# Shaping a minibinder against a GyrI-like domain

A tryptophan on one of the target's helices offers a broad aromatic ring, in a site that mixes nonpolar side chains with acidic ones. The target is a GyrI-like domain-containing protein from a Chloroflexota bacterium.

Target sequence: MSLIRWMPVTRAAVIHAVTTHAELVGAFAQIYPAVWDALQEQGPPQLGEVIAVYHSISDDELVLSAGMEVEEDFEPLEPLALLELGGCEAGVIDHFGPYLFDDFRRTQATLEAELTGLGRTPTGMVIERYLTMPDAEPDQSKWHTEIWLPLA

Starting minibinder, 66 residues: QSLDAYIIYLAAFMKRIKEDDDDPDEIKTVRLVMDDGEVYTFEVYPGETDSEIFERFIEAMEEILQ

Every structure and every verdict on binding here comes from computation, not measurement. Substitutions are always in the binder, and each design is built on and compared with the current lead, initially the starting sequence.

## The binder's helices and first strand

We begin with p.Tyr9Met in helix 1. The starting binder cannot be placed reliably on the target, so the tyrosine's partners are unknown. If you make this substitution, predicted binding stays about level, and the placement remains uncertain.

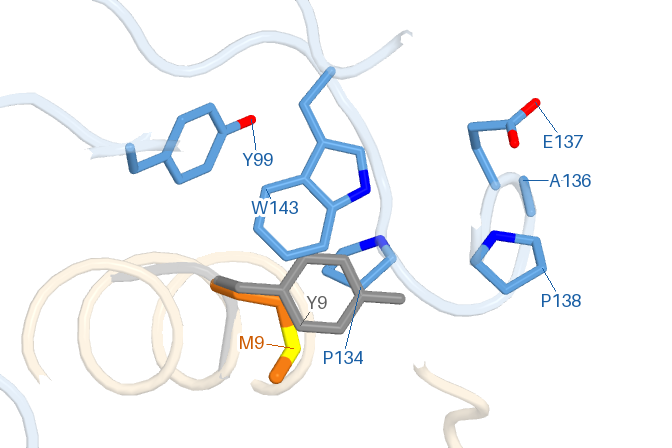
Binder p.Tyr9Met, with the old side chain gray, the new one orange, and target residues including Tyr99 and Trp143 blue. These views use one predicted model apiece and draw its polar contacts as dashes; the description keeps to bonds found in a majority of the models.

The next design pairs p.Arg31Ala in strand 1 with p.Phe54Arg in helix 2, neither position having dependable contacts. The likely effect is weaker predicted binding. We cannot assign the loss to either substitution alone.

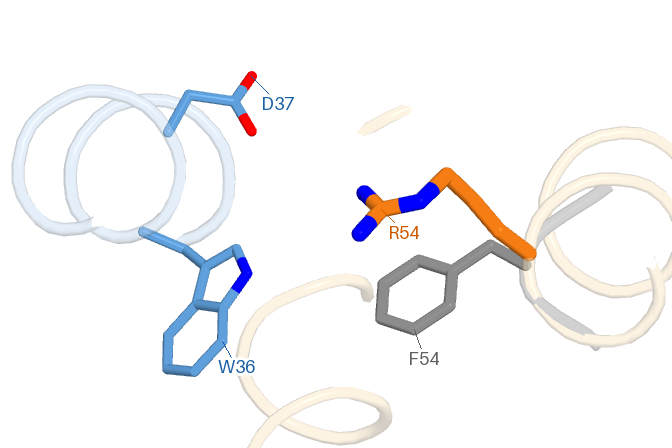
Binder p.Phe54Arg near target Trp36 and Asp37, with the old binder laid onto the new pose.

In helix 1, p.Ile8Leu moves the branch point of a side chain whose partners are undefined. The takeaway is that modelled binding deteriorates, with no trustworthy structure to explain why.

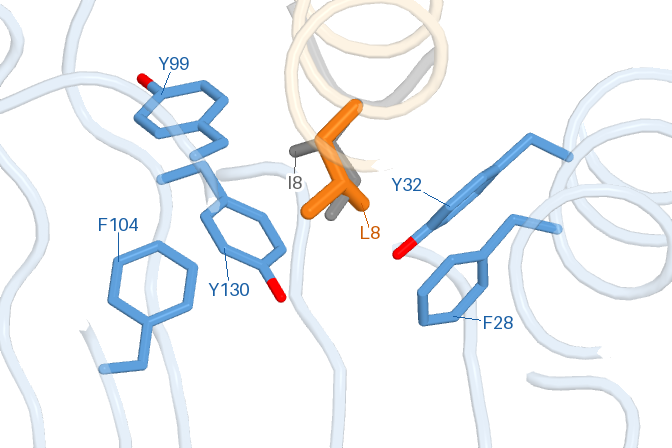
Binder p.Ile8Leu among target Phe28, Tyr99 and Tyr130.

With p.Lys15Thr, helix 1 trades a long, positive side chain, also unplaced, for a short polar one. Make this change and predicted binding goes down. Contacts remain unresolved, though threonine's modest helix propensity may contribute.

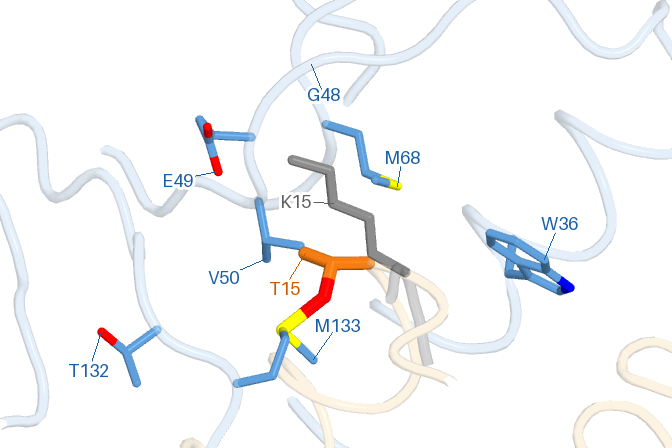
Binder p.Lys15Thr near target Trp36, Glu49 and Met68.

At the binder's N-terminus, p.Gln1Tyr replaces a glutamine with no assignable partners. Binding is expected to be neither stronger nor weaker, and the complex is still poorly defined.

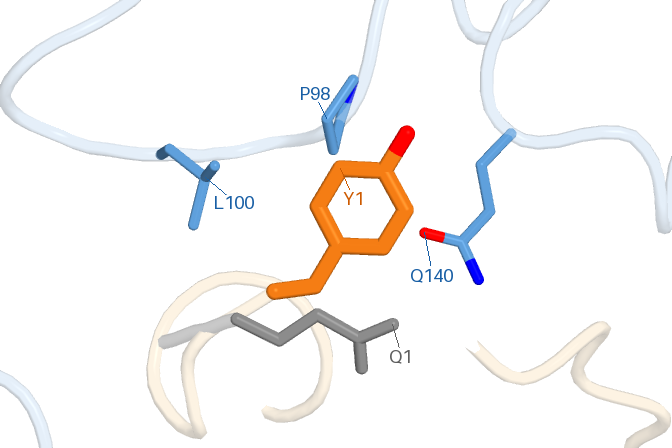
Binder p.Gln1Tyr near target Pro98, Leu100 and Gln140.

Now combine p.Ala5Gly in helix 1 with p.Asp50Thr in helix 2, again without known starting contacts. Here predicted binding improves, and this design becomes the current lead. Binder Gly5 only grazes target Tyr99 and Trp143, while binder Thr50 rests on target Pro33 and Trp36 and hydrogen-bonds to Asp37. Removing a negative charge beside that aspartate plausibly helps, but the two substitutions are not tested separately.

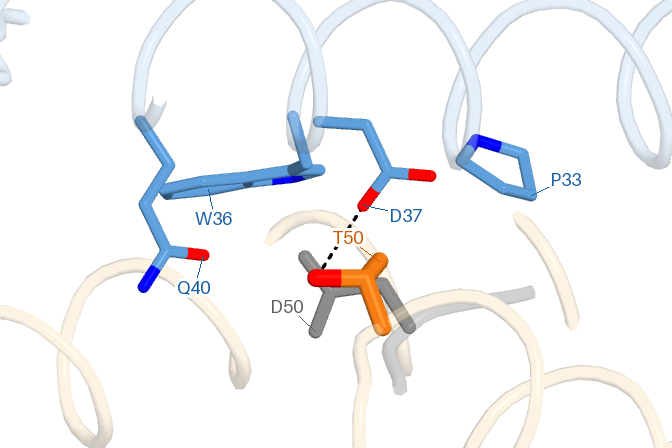
Binder p.Asp50Thr beside target Pro33, Trp36 and Asp37.

## The target's Trp36 helix and Leu100 loop

Binder Phe54 lies against target Tyr32 and Pro33, and p.Phe54Met swaps its ring for a flexible chain. If you make this swap, computed binding falls. The methionine touches target Ala29 and Pro33 but leaves Tyr32. Helix 1 gains some contacts, while binder Tyr9 loses its packing with target Tyr99 and binder Met14 with target Trp36. The ring may help seat the whole binder.

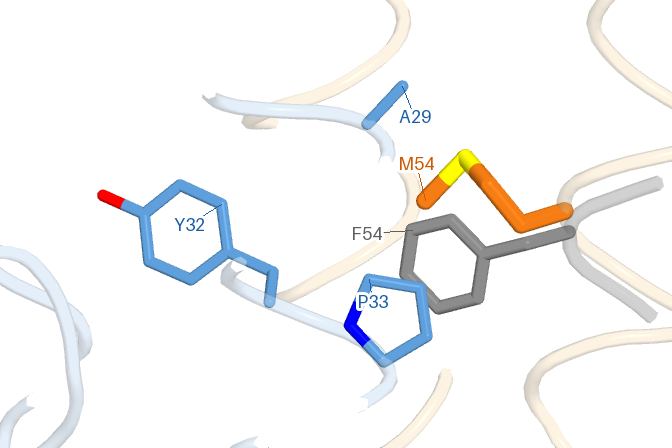
Binder p.Phe54Met against target Ala29, Tyr32 and Pro33.

At the start of helix 1, p.Ser2Glu replaces a serine that just brushes target Leu100. The predicted effect is stronger binding, so the current lead takes on Glu2. The glutamate hardly engages Leu100 either, but binder Lys15 gains a salt bridge to target Glu49. The benefit may be indirect, since negative charge often stabilizes a helix's N-terminal end.

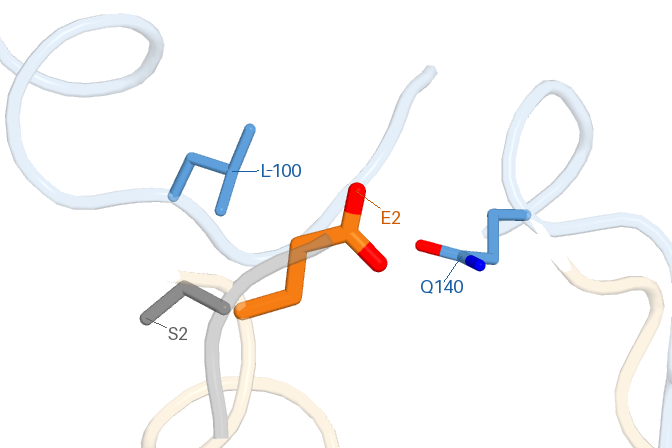
Binder p.Ser2Glu near target Leu100 and Gln140.

## Around the target's Val50 and Asp37

Binder Ala12, in helix 1, makes glancing contact with target Val50 and Thr132, and p.Ala12Tyr enlarges it considerably. The takeaway is that predicted binding deteriorates sharply. The tyrosine presses against target Val50, Thr132 and Met133 and hydrogen-bonds to the Thr132 backbone. These added contacts do not explain the loss; perhaps the rigid ring fits only with strain.

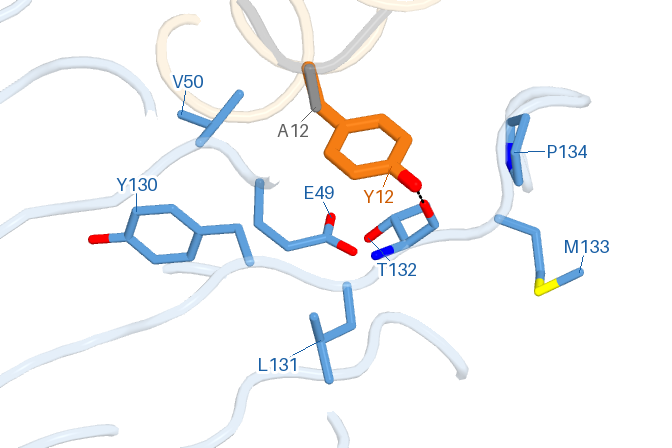
Binder p.Ala12Tyr among target Val50, Thr132 and Met133.

Next comes p.Lys15Asn. The lysine contacts target Gly48 and Met68, hydrogen-bonds to the Gly48 backbone and pairs with Glu49. Make the substitution and modelled binding goes down. The asparagine instead meets target Trp36 and Leu47, and binder Arg16 loses its hydrogen bond to the target's Pro134 backbone. Like threonine earlier, asparagine probably lacks the reach and charge suited to this position.

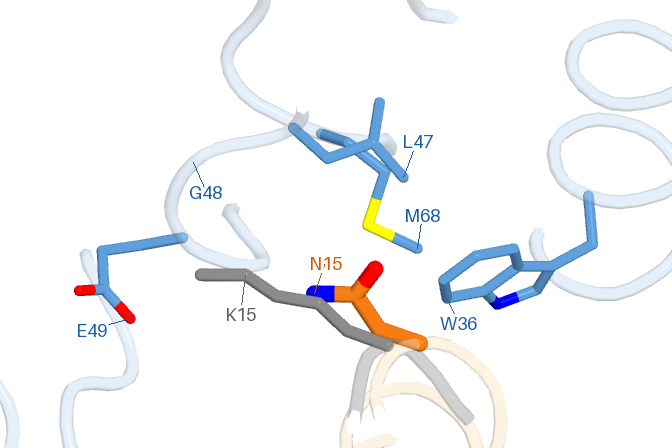
Binder p.Lys15Asn near target Trp36, Leu47 and Glu49.

In helix 2, p.Ser51Lys replaces a serine that hydrogen-bonds to target Asp37. The expected effect on binding is negligible, and the current lead stands. The lysine finds no lasting partner, suggesting that the serine's bond is dispensable.

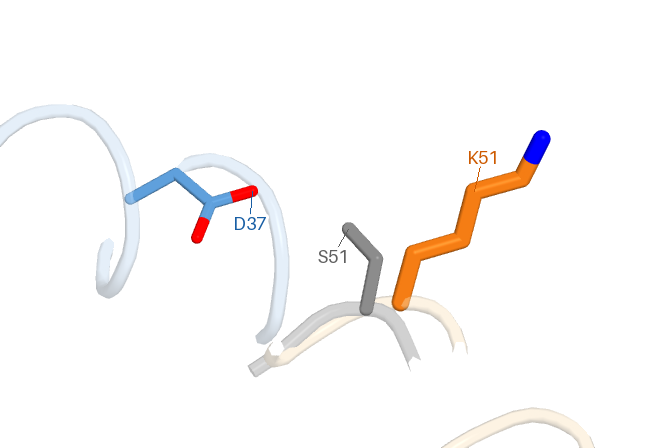
Binder p.Ser51Lys beside target Asp37.

With p.Ala12Leu we return to the alanine that skims target Val50 and Thr132. In the prediction, binding holds steady, so alanine stays. Leucine nestles against target Val50, Tyr99, Tyr130 and Pro134, while binder Tyr9, Phe13 and Lys15 each give up some of their previous packing. Gains and losses may cancel, and leucine seems easier to accommodate than tyrosine.

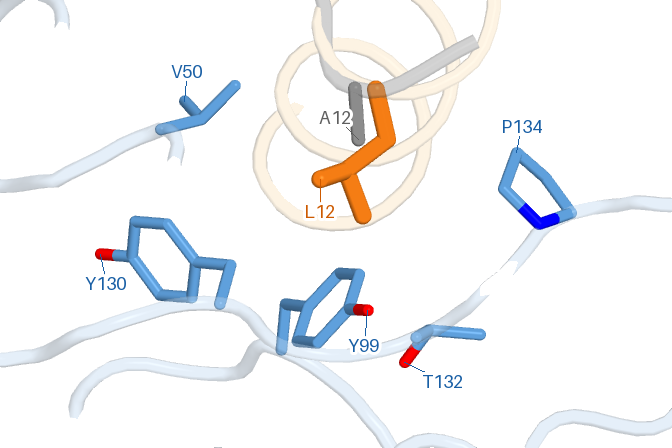
Binder p.Ala12Leu among target Val50, Tyr99, Tyr130 and Pro134.

Binder Thr50 now sits on target Pro33 and Trp36 and hydrogen-bonds to Asp37 and Gln40. If you make p.Thr50Ala, predicted binding goes up, giving a new current lead. Alanine keeps the packing, and the backbones of binder Ala50 and Ser51 hydrogen-bond to target Asp37. A small, uncharged side chain may let this acid approach the backbone of helix 2.

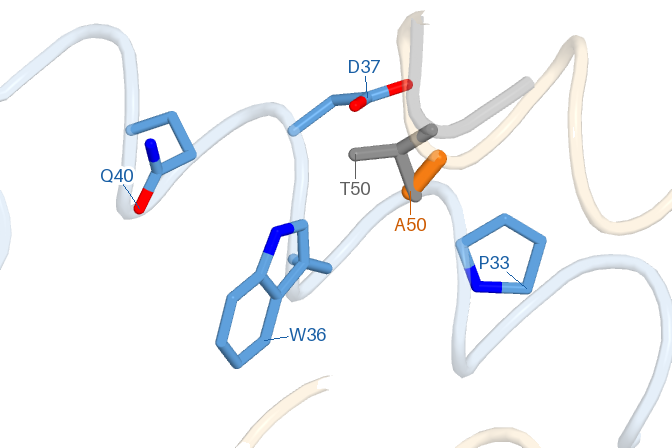
Binder p.Thr50Ala beside target Pro33, Trp36, Asp37 and Gln40.

## The binder's aromatic side chains

Binder Tyr9 lies against target Tyr99, Glu137 and Trp143 and hydrogen-bonds to the Glu137 backbone. The computed effect of p.Tyr9Arg is much weaker binding. Arginine keeps the aromatic neighbours but loses Glu137, while binder Tyr6 loses its bond to target Gln140 and binder Leu32 its packing with target Trp143. A flexible, charged chain apparently cannot stand in for the ring and hydroxyl.

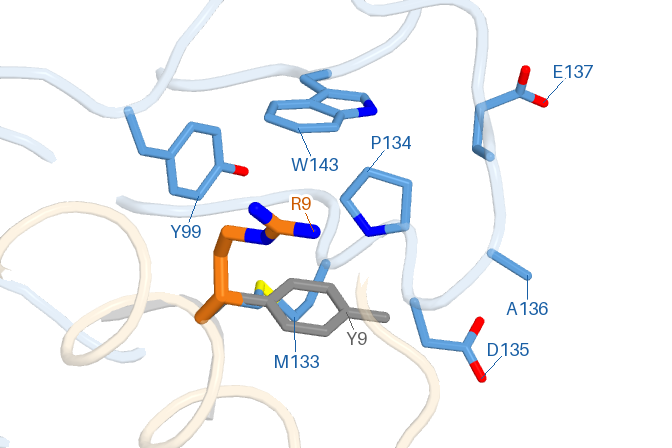
Binder p.Tyr9Arg among target Tyr99, Glu137 and Trp143.

In helix 2, p.Phe54Val replaces the ring resting on target Tyr32 and Pro33. The takeaway is a steep decline in predicted binding. Like methionine, valine contacts target Ala29 and Pro33 but misses Tyr32, and binder Tyr9 again parts from target Tyr99. Valine's shorter reach and lower helix propensity may explain the larger penalty.

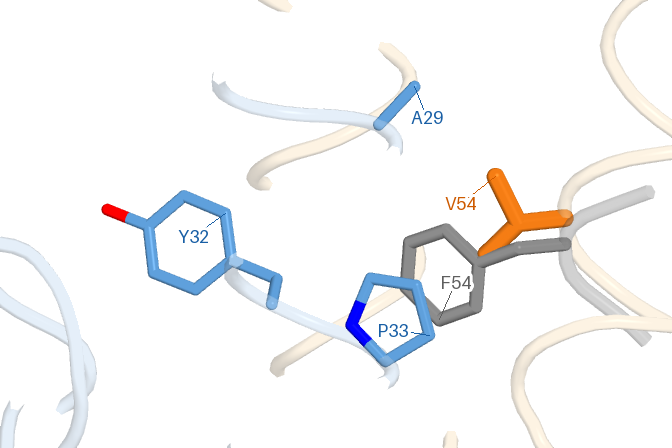
Binder p.Phe54Val against target Ala29, Tyr32 and Pro33.

We revisit p.Tyr9Met, now with the tyrosine placed against target Tyr99, Glu137 and Trp143. Make it in this binder and modelled binding goes down. Methionine touches target Pro134 and Trp143, without the hydrogen bond to Glu137. Its earlier neutrality may mean that the starting binder had no settled interface to disturb.

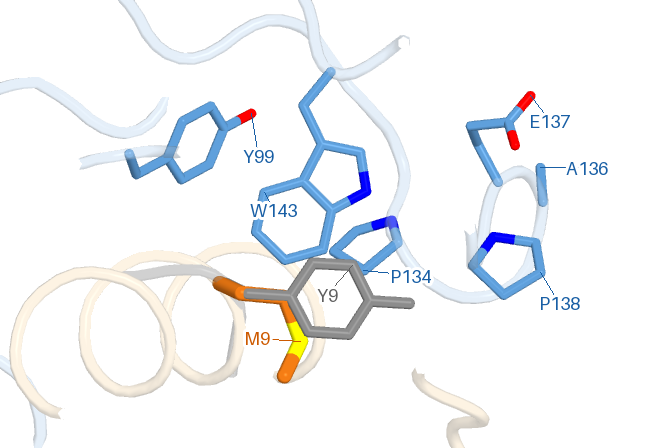
Binder p.Tyr9Met among target Tyr99, Pro134, Glu137 and Trp143.

In helix 1, p.Phe13Glu puts an acid in place of a ring that leans on target Ala136. Binding is predicted to become far stronger, and this design becomes the current lead. Glutamate scarcely reaches Ala136. Binder Arg16 now packs there, losing its salt bridge to target Asp135, while binder Asp4 gains a hydrogen bond to the target's Val25 backbone and binder Lys15 sheds some packing. Removing the ring may let the helix settle differently, although these mixed changes do not account for so large a gain.

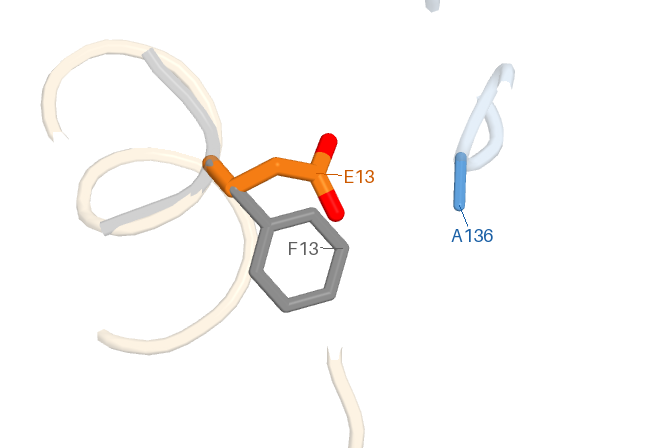
Binder p.Phe13Glu beside target Ala136.

With p.Tyr9Thr, a short hydroxyl-bearing side chain replaces the ring that contacts target Tyr99, Glu137 and Trp143. Here computed binding deteriorates severely. Threonine meets target Pro134 and Trp143 but makes no bond to Glu137. Binder Glu13 ends up close to the like-charged target Asp135, and hydrogen bonds to target Val25 and Trp36 disappear. A hydroxyl seems insufficient without the ring's reach and surface.

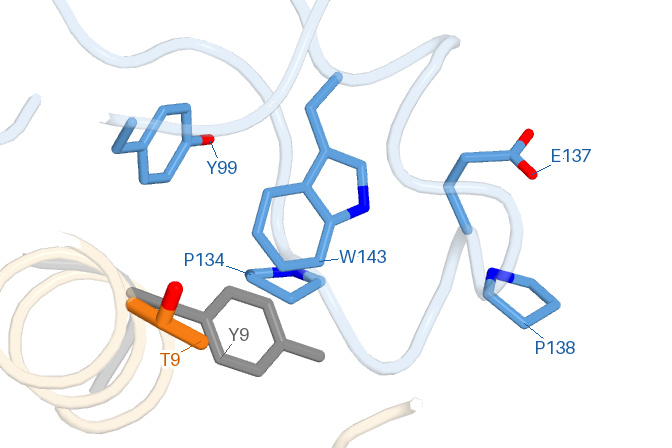
Binder p.Tyr9Thr among target Tyr99, Pro134, Glu137 and Trp143.

## The whole interface

The best design overall carries p.Ser2Glu, p.Ala5Gly, p.Phe13Glu and p.Asp50Ala, the last by way of threonine. Its predicted binding is far better than that of the start, and its interface is modelled with confidence.

Final sequence: QELDGYIIYLAAEMKRIKEDDDDPDEIKTVRLVMDDGEVYTFEVYPGETASEIFERFIEAMEEILQ

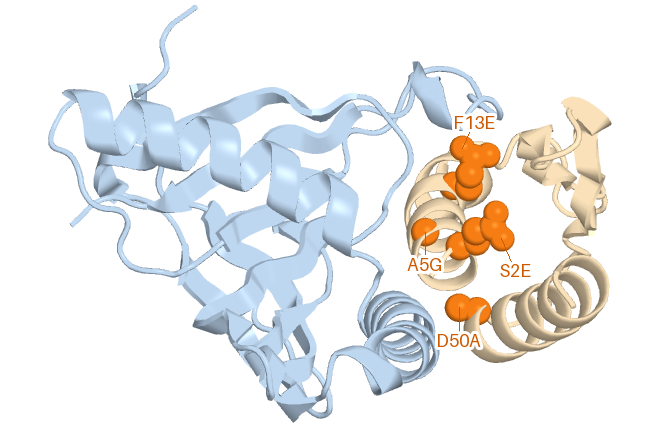
The final complex, with the target pale blue, the binder pale orange and side chains that differ from the start as orange spheres.

Helix 1 supplies most of the interface. Binder Leu3, Ile7 and Ile8 cover a nonpolar patch including target Val25, Phe28 and Ala29, while binder Met14, Lys15 and Lys18 gather around target Trp36. In strand 1, binder Val33 bonds backbone to backbone with target Pro138, and helix 2 lies along the target's Trp36 helix.

The predictions favor tyrosine at binder position 9, spanning target Tyr99, Glu137 and Trp143, and phenylalanine at 54, against target Tyr32 and Pro33. They favor a long, positive lysine at 15 and a small, uncharged alanine at 50. Glutamate is preferred at the lightly engaged binder positions 2 and 13, and, on less certain structural grounds, isoleucine over leucine at 8. Position 12 accepts alanine or leucine. The predictions argue against a tyrosine at 12, a shortened side chain at 15, a phenylalanine at 13, and removing the aromatic ring at either 9 or 54.